Engineer: An arginine in a loop of our target, a DUF1349 domain-containing protein from Deinococcus, meets acidic side chains from a nanobody binder.

The target sequence is: MSQSWSAFEWHAEPQSWAAHTDGTLDVVTAKGGDFWRVTQYGFTHDDGHAFLRDAPDEFTASVRVSGEYAELYDQAGLMLRANERHWCKVGVEYVGRQQWSAVVTHDKSDWSVQPAEAHAEVTFRMIRRDDALILHARATDRERWTLLRVAPFPPDLGARVGILAGSPGRAGFRVHFHDFQLAGPDRRPLHELGEP

The starting nanobody is: EVQLVESGGGVVQPGGSLRLSCAASGFTGEILDMYWYRQAAGIERELIASIFIAGSTRYVDSVKGRFTISRDNSENTMYLQMNSLRAEDTGLYYCTAEAFSGGGYYDDLETYWGQGTLVTVSS

A model of the two together, with the target as the first chain:
Amino acid sequence: MSQSWSAFEWHAEPQSWAAHTDGTLDVVTAKGGDFWRVTQYGFTHDDGHAFLRDAPDEFTASVRVSGEYAELYDQAGLMLRANERHWCKVGVEYVGRQQWSAVVTHDKSDWSVQPAEAHAEVTFRMIRRDDALILHARATDRERWTLLRVAPFPPDLGARVGILAGSPGRAGFRVHFHDFQLAGPDRRPLHELGEP
Amino acid sequence: EVQLVESGGGVVQPGGSLRLSCAASGFTGEILDMYWYRQAAGIERELIASIFIAGSTRYVDSVKGRFTISRDNSENTMYLQMNSLRAEDTGLYYCTAEAFSGGGYYDDLETYWGQGTLVTVSS
């Protein structure tokens, strides 16, 4: 069952947005904004758009996302944020083509990417359980999940979960989110999580 | 069996106060966000107050400054303190709670409703 957007609040409100009764969220980004901390570049950005609700300590979250990706580092996906020093984003990131990107931050950002074909929509999943985040992606027309990352996350650190959108180099990036789901943590062994 | 039971409703004069309680029982997992709704006769239910997992609160403008939502997680009980009551506050007051449904490998987030408690503000 899709999660209502009524419990969510903006971190860095976008240029415009609309939450619909069918569970769709439409976003148009403001110029600039990103999430990054220190690594390689020395700078910190904590001004990307994120629409977040309080999360339990353990959960499975997923969202189906589409975007009009066109400029370098246009991005959209899932966000988990405890504070400015501890967060995770996972989503599509545009670098002349789409890629699936995960950034896990504990004081400094740790970035991983996988090549991806361009898809109209991609579903991302985040499982928070034990001492870890387990991140997956699935193109809408596929049955199996692709494992993107297993990363540490402090088990008792209170955090908020939701979506992010950002366009560091422009305004007017249009993103559509569908079917955001929040459920209990999927407890299957790691090697079985790819199964539908 | 999961239950939410409201209490504390009644008849009160304008300007008066009431404290509503919502007792939760039968939940096998953690109760997440909790809410108060109200429904006046002939009108759709209105969300009026929210209390989130981390303890932050949100109110609609018509009750802001007059109503206070709180919860006691050790007792699985939520409260609504209603002060400076007005005739337009009359209605059925429902508590709701989010919790994961039990019974499986994969639990969905569900919203549970109480039966409501009547508040009447009249002179």
């Amino acid at each position: 069952m899709s999660q209502s957007w009524s419990a969510f609040e903006w971190h860095a409100e976008p240029q415009s947005w609309a939450a619909h009764t069918d569970g769709t969220l439409d976003v148009v980004t403001a110029k600039g904004g990103d999430f990054w901390r220190v690594t390689q570049y020395g700078f910190t950005h904590d001004d990307g758009h994120a629409f977040l609700r309080d999360a339990p300590d353990e959960f499975t979250a997923s969202v189906r996302v589409s975007g009009e990706y066109a400029e370098l580092y246009d991005q959209a996906g899932l966000m988990l944020r405890a504070n400015e020093r501890h967060w995770c984003k996972v989503g599509v990131e545009y670098v002349g083509r789409q890629q699936w990107s995960a950034v896990v931050t504990h004081d400094k950002s740790d970035w991983s990417v996988q090549p991806a074909e361009a898809h109209a929509e991609v579903t991302f999943r985040m499982i928070r359980r034990d001492d870890a985040l387990i991140l997956h992606a699935r193109a809408t027309d596929r049955e199996r999940w692709t494992l993107l990352r297993v990363a540490p996350f402090p088990p008792d650190l209170g955090a908020r979960v939701g979506i992010l959108a950002g366009s560091p180099g422009r305004a007017g990036f249009r993103v559509h989110f569908h079917d955001f789901q929040l459920a209990g943590p999927d407890r299957r062994p790691l090697h079985e999580l790819g199964e539908p | 069996e999961v239950q939410l039971v409201e209490s504390g409703g009644g008849v009160v004069q304008p300007g008066g106060s009431l404290r509503l309680s919502c007792a939760a029982s039968g939940f096998t997992g953690e109760i997440l966000d909790m809410y108060w709704y109200r429904q006046a006769a002939g009108i759709e239910r209105e969300l009026i107050a929210s209390i989130f997992i981390a303890g932050s609160t949100r109110y609609v403008d018509s009750v802001k400054g007059r109503f206070t939502i709180s919860r006691d997680n050790s007792e699985n009980t939520m409260y609504l303190q209603m002060n400076s009551l007005r005739a337009e506050d009359t209605g059925l007051y429902y508590c709701t709670a989010e919790a994961f449904s039990g019974g499986g490998y994969y639990d969905d987030l569900e919203t549970y409703w109480g039966q409501g408690t009547l508040v009447t503000v009249s002179s």

Analyst: That is the target's Arg53, with numbering sequential along each chain and no antibody scheme applied. All structures and binding changes here come from a model's predictions of each variant's interface, not from measurement. Each step is compared with the parent, the best design so far.

Engineer: The binder's Ile53, in CDR2, lies against the target's Asp54, Ala55 and Pro56, with a backbone hydrogen bond to Asp54. Does the nanobody bind better with I53V?

Analyst: No, it is predicted to bind far worse. The variant has no reliable placement on the target. Valine is one carbon smaller and may leave this patch poorly covered.

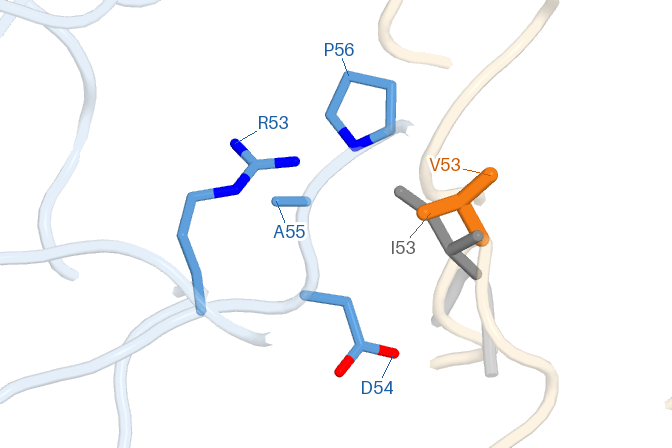
I53V beside the target's Asp54, Ala55 and Pro56, with the old side chain gray, the new one orange and target residues blue. Each close-up shows one of several predicted models, with close polar atoms joined by dashes; the discussion ignores those that don't recur across predictions.

Engineer: In CDR3, Tyr105 rests on the target's Arg187 and Arg188. Would Y105E disrupt binding?

Analyst: Yes, predicted binding is severely disrupted, and no dependable complex emerges. Glutamate offers the arginines an opposite charge, but a broad ring to lie against apparently matters more.

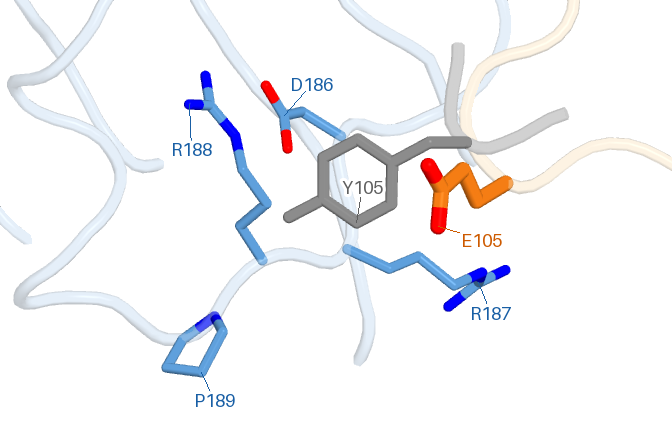
Y105E with the target's Asp186, Arg187 and Arg188.

Engineer: Arg58 in CDR2 forms a salt bridge with the target's Glu9 and a hydrogen bond to its Ser6 backbone. True or false: R58Y would cost some binding.

Analyst: True, much of the computed binding is lost. The docking becomes uncertain, plausibly because neutral tyrosine cannot replace the charge pairing with Glu9.

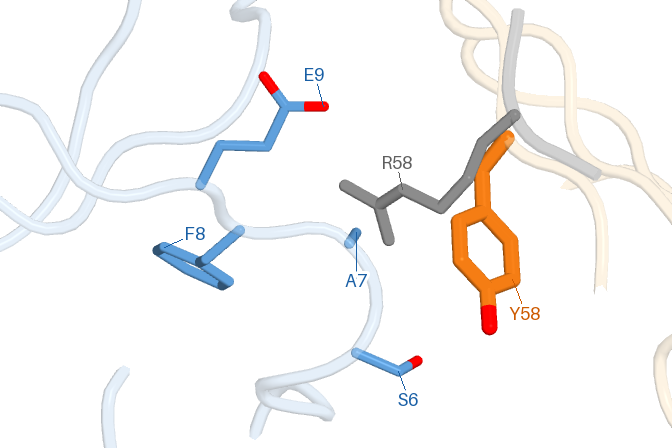
R58Y with the target's Ser6 through Glu9.

Engineer: Phe52, also in CDR2, covers the target's Ala7. What does F52I do to the strength of the complex?

Analyst: It weakens the modelled complex greatly, leaving no trustworthy contacts to inspect. Isoleucine is still hydrophobic, so the ring's reach or flat shape probably matters.

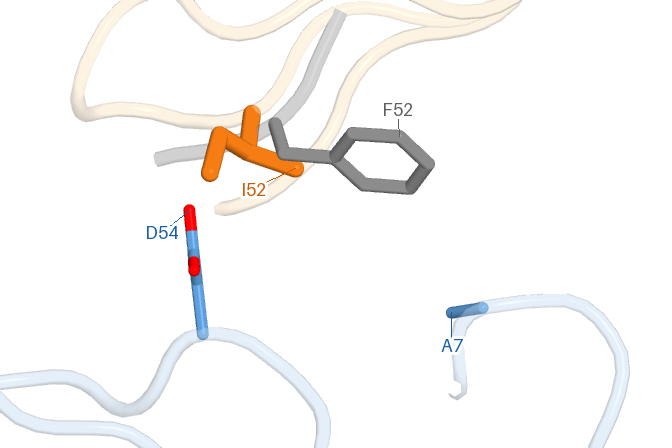
F52I overlaid on the parent's pose, near the target's Ala7 and Asp54.

Engineer: Glu98 in CDR3 makes a salt bridge with the target's Arg53. Tell me whether E98D affects binding.

Analyst: It seems to: predicted binding weakens sharply, with no settled orientation. Aspartate keeps the charge but is one methylene shorter, which may put the arginine out of reach.

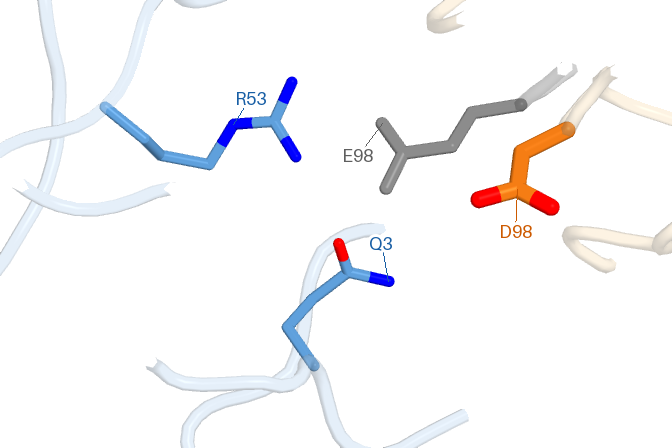
E98D with the target's Gln3 and Arg53.

Engineer: Leu32 in CDR1 sits against the target's Pro56. Does the L32Y variant represent an improvement?

Analyst: No, a large predicted regression. Where the binder would sit is unclear. Aromatic rings often suit proline, but tyrosine may be too bulky for this spot.

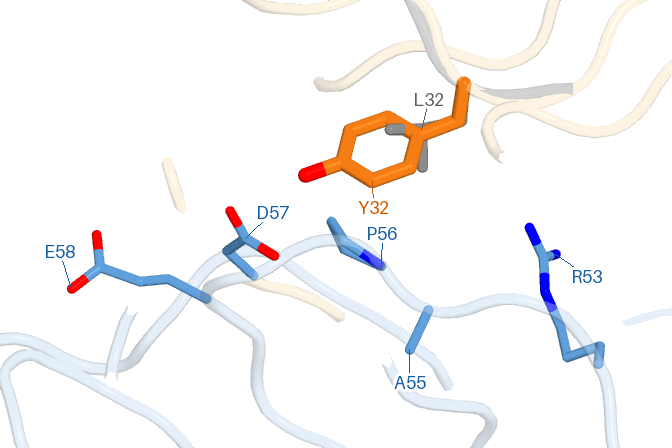
L32Y overlaid on the parent's pose, near the target's Ala55, Pro56 and Asp57.

Engineer: Back to the binder's Ile53, which lies along the target's Asp54 to Pro56. Is binding better with I53R?

Analyst: No, it is expected to be far worse. No convincing arrangement appears, despite nearby target aspartates. A long, charged side chain seems a poor replacement for compact hydrophobic contact.

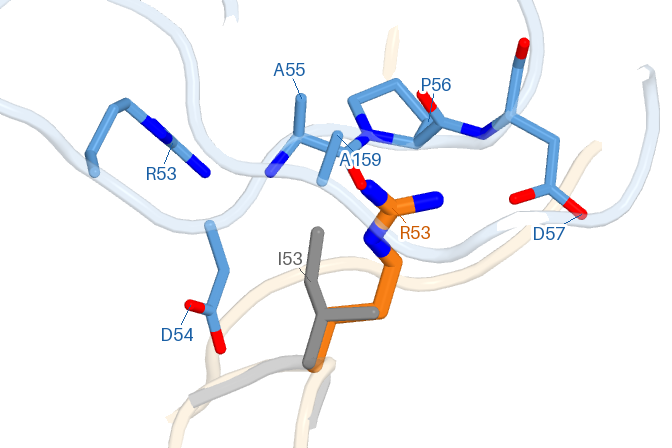
I53R overlaid on the parent's pose, with the target's Arg53 through Asp57.

Engineer: Tyr106 in CDR3 contacts the target's Ala183. Would Y106F disrupt binding?

Analyst: Yes, badly, in the prediction, and the binder's position becomes doubtful. Only the hydroxyl is removed, which suggests a polar role, though the parent's contact with Ala183 doesn't explain it.

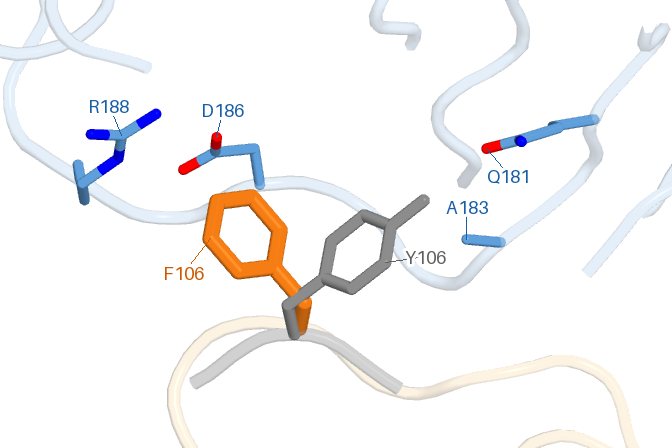
Y106F with the target's Gln181, Ala183 and Asp186.

Engineer: True or false: F52D, replacing the binder's ring over the target's Ala7, would cost binding.

Analyst: True, the predicted loss is large, with no credible bound structure. Like isoleucine, aspartate lacks the ring, and it would also bring charge to a nonpolar contact.

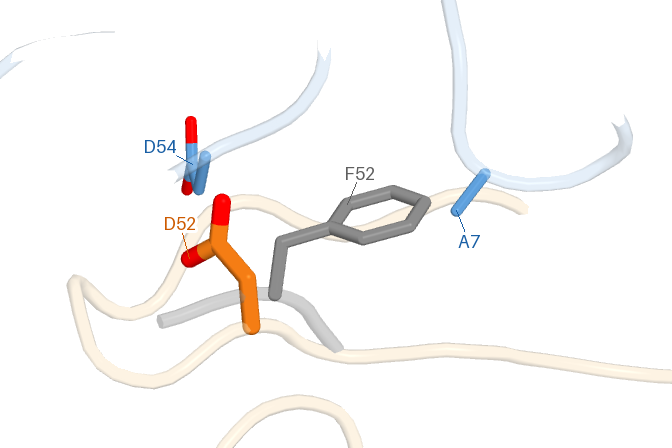
F52D overlaid on the parent's pose, near the target's Ala7 and Asp54.

Engineer: Asp33 in CDR1 also forms a salt bridge with the target's Arg53. What does D33N do to the complex?

Analyst: It weakens it in the model, plainly though less drastically than the earlier substitutions. The placement is again unreliable. Asparagine is similar in size but neutral, pointing to a need for the charge.

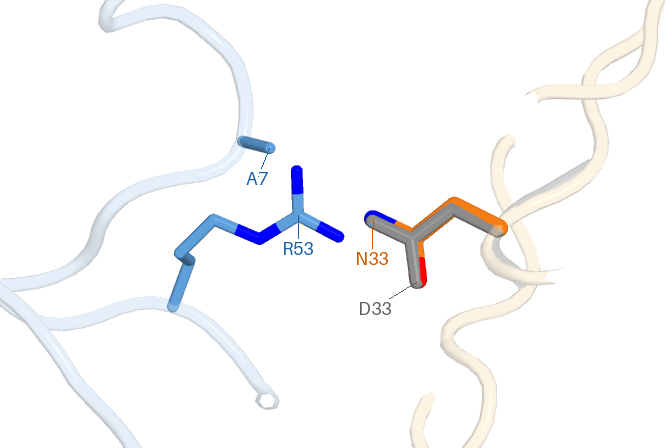
D33N overlaid on the parent's pose, near the target's Ala7 and Arg53.

Engineer: Tell me whether L32F, at the binder's contact with the target's Pro56, affects binding.

Analyst: It seems to: computed binding falls steeply, and the geometry is unresolved. Since phenylalanine and tyrosine fare alike, ring bulk is a likelier cause than tyrosine's hydroxyl.

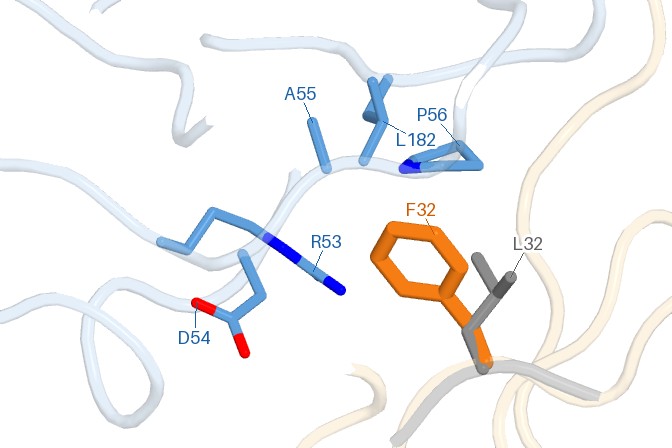
L32F overlaid on the parent's pose, with the target's Ala55, Pro56 and Leu182.

Engineer: The binder's Tyr105 still leans on the target's Arg187 and Arg188. Is Y105W an improvement?

Analyst: Yes, a large predicted improvement, and this variant becomes the parent. Trp105 keeps those arginine contacts and also reaches the target's Asp186. Its larger ring system probably covers the loop more fully, and an electron-rich aromatic face generally suits arginine.

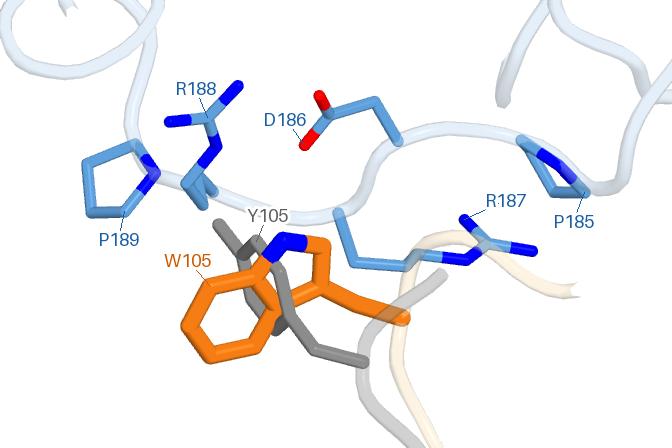
Y105W with the target's Asp186, Arg187 and Arg188.

Engineer: Asp107 in CDR3 hydrogen-bonds to the target's Gly184, backbone to backbone. Does the new parent bind better with D107S?

Analyst: Yes, it is predicted to bind better, so Ser107 is carried forward with Trp105. The backbone bond remains, while Trp105 loses contact with the target's Arg187. A small, neutral side chain may sit more comfortably by the target's backbone than a carboxylate does.

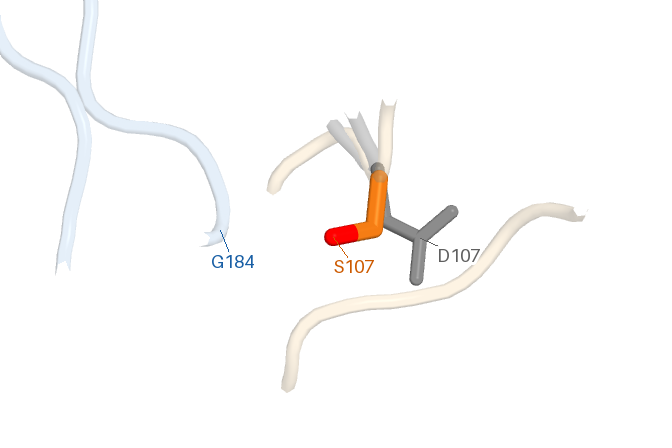
D107S with the target's Gly184.

Engineer: The binder's Trp105 now lies against the target's Asp186 and Arg188. Would W105R disrupt binding?

Analyst: Yes, modelled binding drops, so tryptophan stays. Arg105 still touches the target's Arg188 and hydrogen-bonds to its Pro196 backbone, but loses the Asp186 contact. That loss and the positive charge close to Arg188 likely outweigh the new bond.

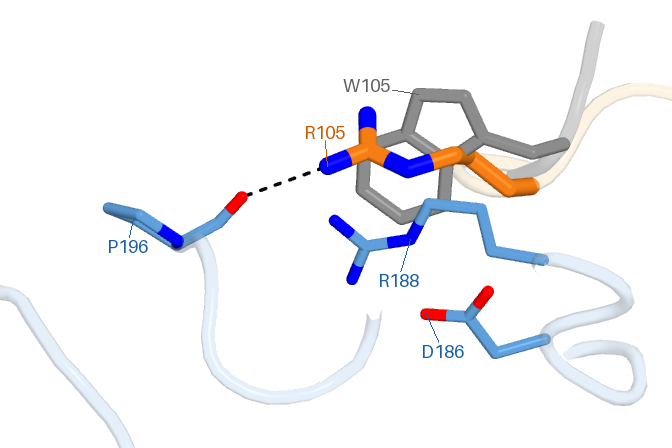
W105R with the target's Asp186, Arg188 and Pro196.

Engineer: The binder's Arg58 still engages the target's Glu9 and Ser6. True or false: R58T would cost binding.

Analyst: True, a heavy loss is predicted, without a well-defined complex. Small threonine and large tyrosine both fall short, suggesting that arginine's charge and reach are what count.

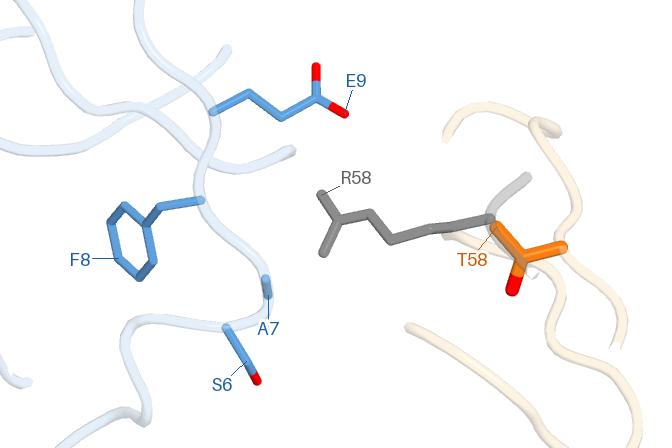
R58T with the target's Ser6 through Glu9.

Engineer: What does I53L do to the strength of the complex, where the binder's isoleucine meets the target's Asp54, Ala55 and Pro56?

Analyst: Nothing notable in the prediction, and the parent keeps isoleucine. Leucine preserves those contacts and the backbone hydrogen bond, while the binder's Asp33 comes near the like-charged Asp54 of the target. Taken with valine and arginine, this suggests that hydrophobic bulk of this size matters more than its branching.

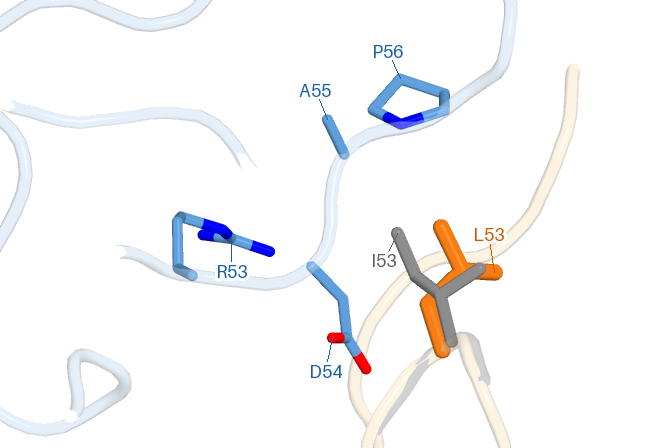
I53L with the target's Arg53 through Pro56.

Engineer: Asp108 in CDR3 only grazes the target's Met1. Tell me whether D108P affects binding.

Analyst: It seems to: predicted binding improves, and the substitution is kept. Pro108 merely brushes the target's Leu182 and Ala183, but the binder's neighbouring Leu109 gains a backbone-to-backbone hydrogen bond with Leu182. Proline restricts the backbone, so it may hold CDR3 in a shape that pairs with this strand.

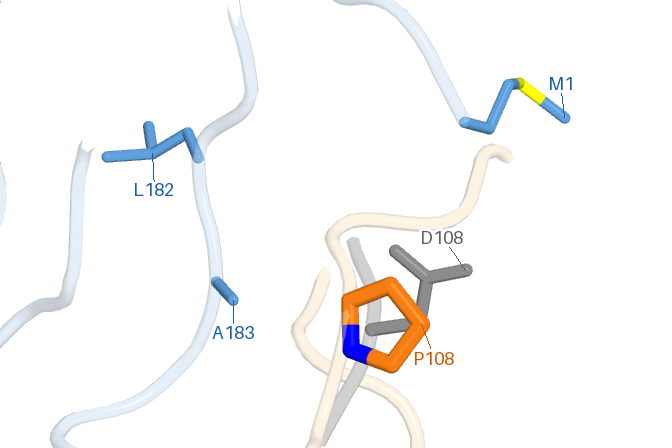
D108P with the target's Met1, Leu182 and Ala183.

Engineer: Which design comes out best overall?

Analyst: Y105W/D107S/D108P, which has a confidently modelled interface and is predicted to bind far better than the start.

Its sequence is: EVQLVESGGGVVQPGGSLRLSCAASGFTGEILDMYWYRQAAGIERELIASIFIAGSTRYVDSVKGRFTISRDNSENTMYLQMNSLRAEDTGLYYCTAEAFSGGGWYSPLETYWGQGTLVTVSS

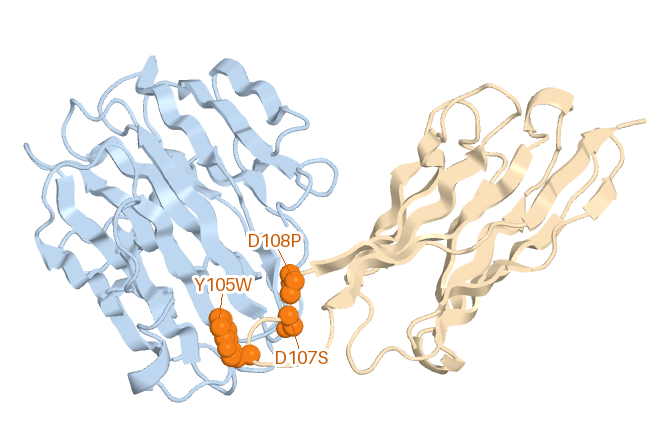
The whole final complex, target pale blue and binder pale orange, with the Y105W/D107S/D108P side chains as orange spheres.

Engineer: What does this target want from a binder?

Analyst: The predictions favor matched charges with enough reach: the binder's Asp33 and Glu98 for the target's Arg53, and the binder's Arg58 for the target's Glu9. They also favor closely sized hydrophobic side chains, with Phe52 over the target's Ala7, Leu32 against its Pro56, and isoleucine or leucine at binder position 53.

Along the target's Gln181 to Arg188, they favor a CDR3 that combines rings with backbone pairing. Trp105 covers the target's Asp186 and Arg188. In the final model, Tyr106 hydrogen-bonds to the target's Gln181, a possible role for its hydroxyl. Ser107 and Leu109 bond to the target's backbone at Gly184 and Leu182, with Pro108 between them. The binder's Phe100 spans the target's Pro56 and Leu182 to Gly184, though no step tests it.

On the binder, the predictions argue against neutralizing Asp33 or Arg58, shortening Glu98, putting rings at 32, removing the ring at 52, shrinking or charging 53, placing either charge at 105, and dropping the hydroxyl at 106.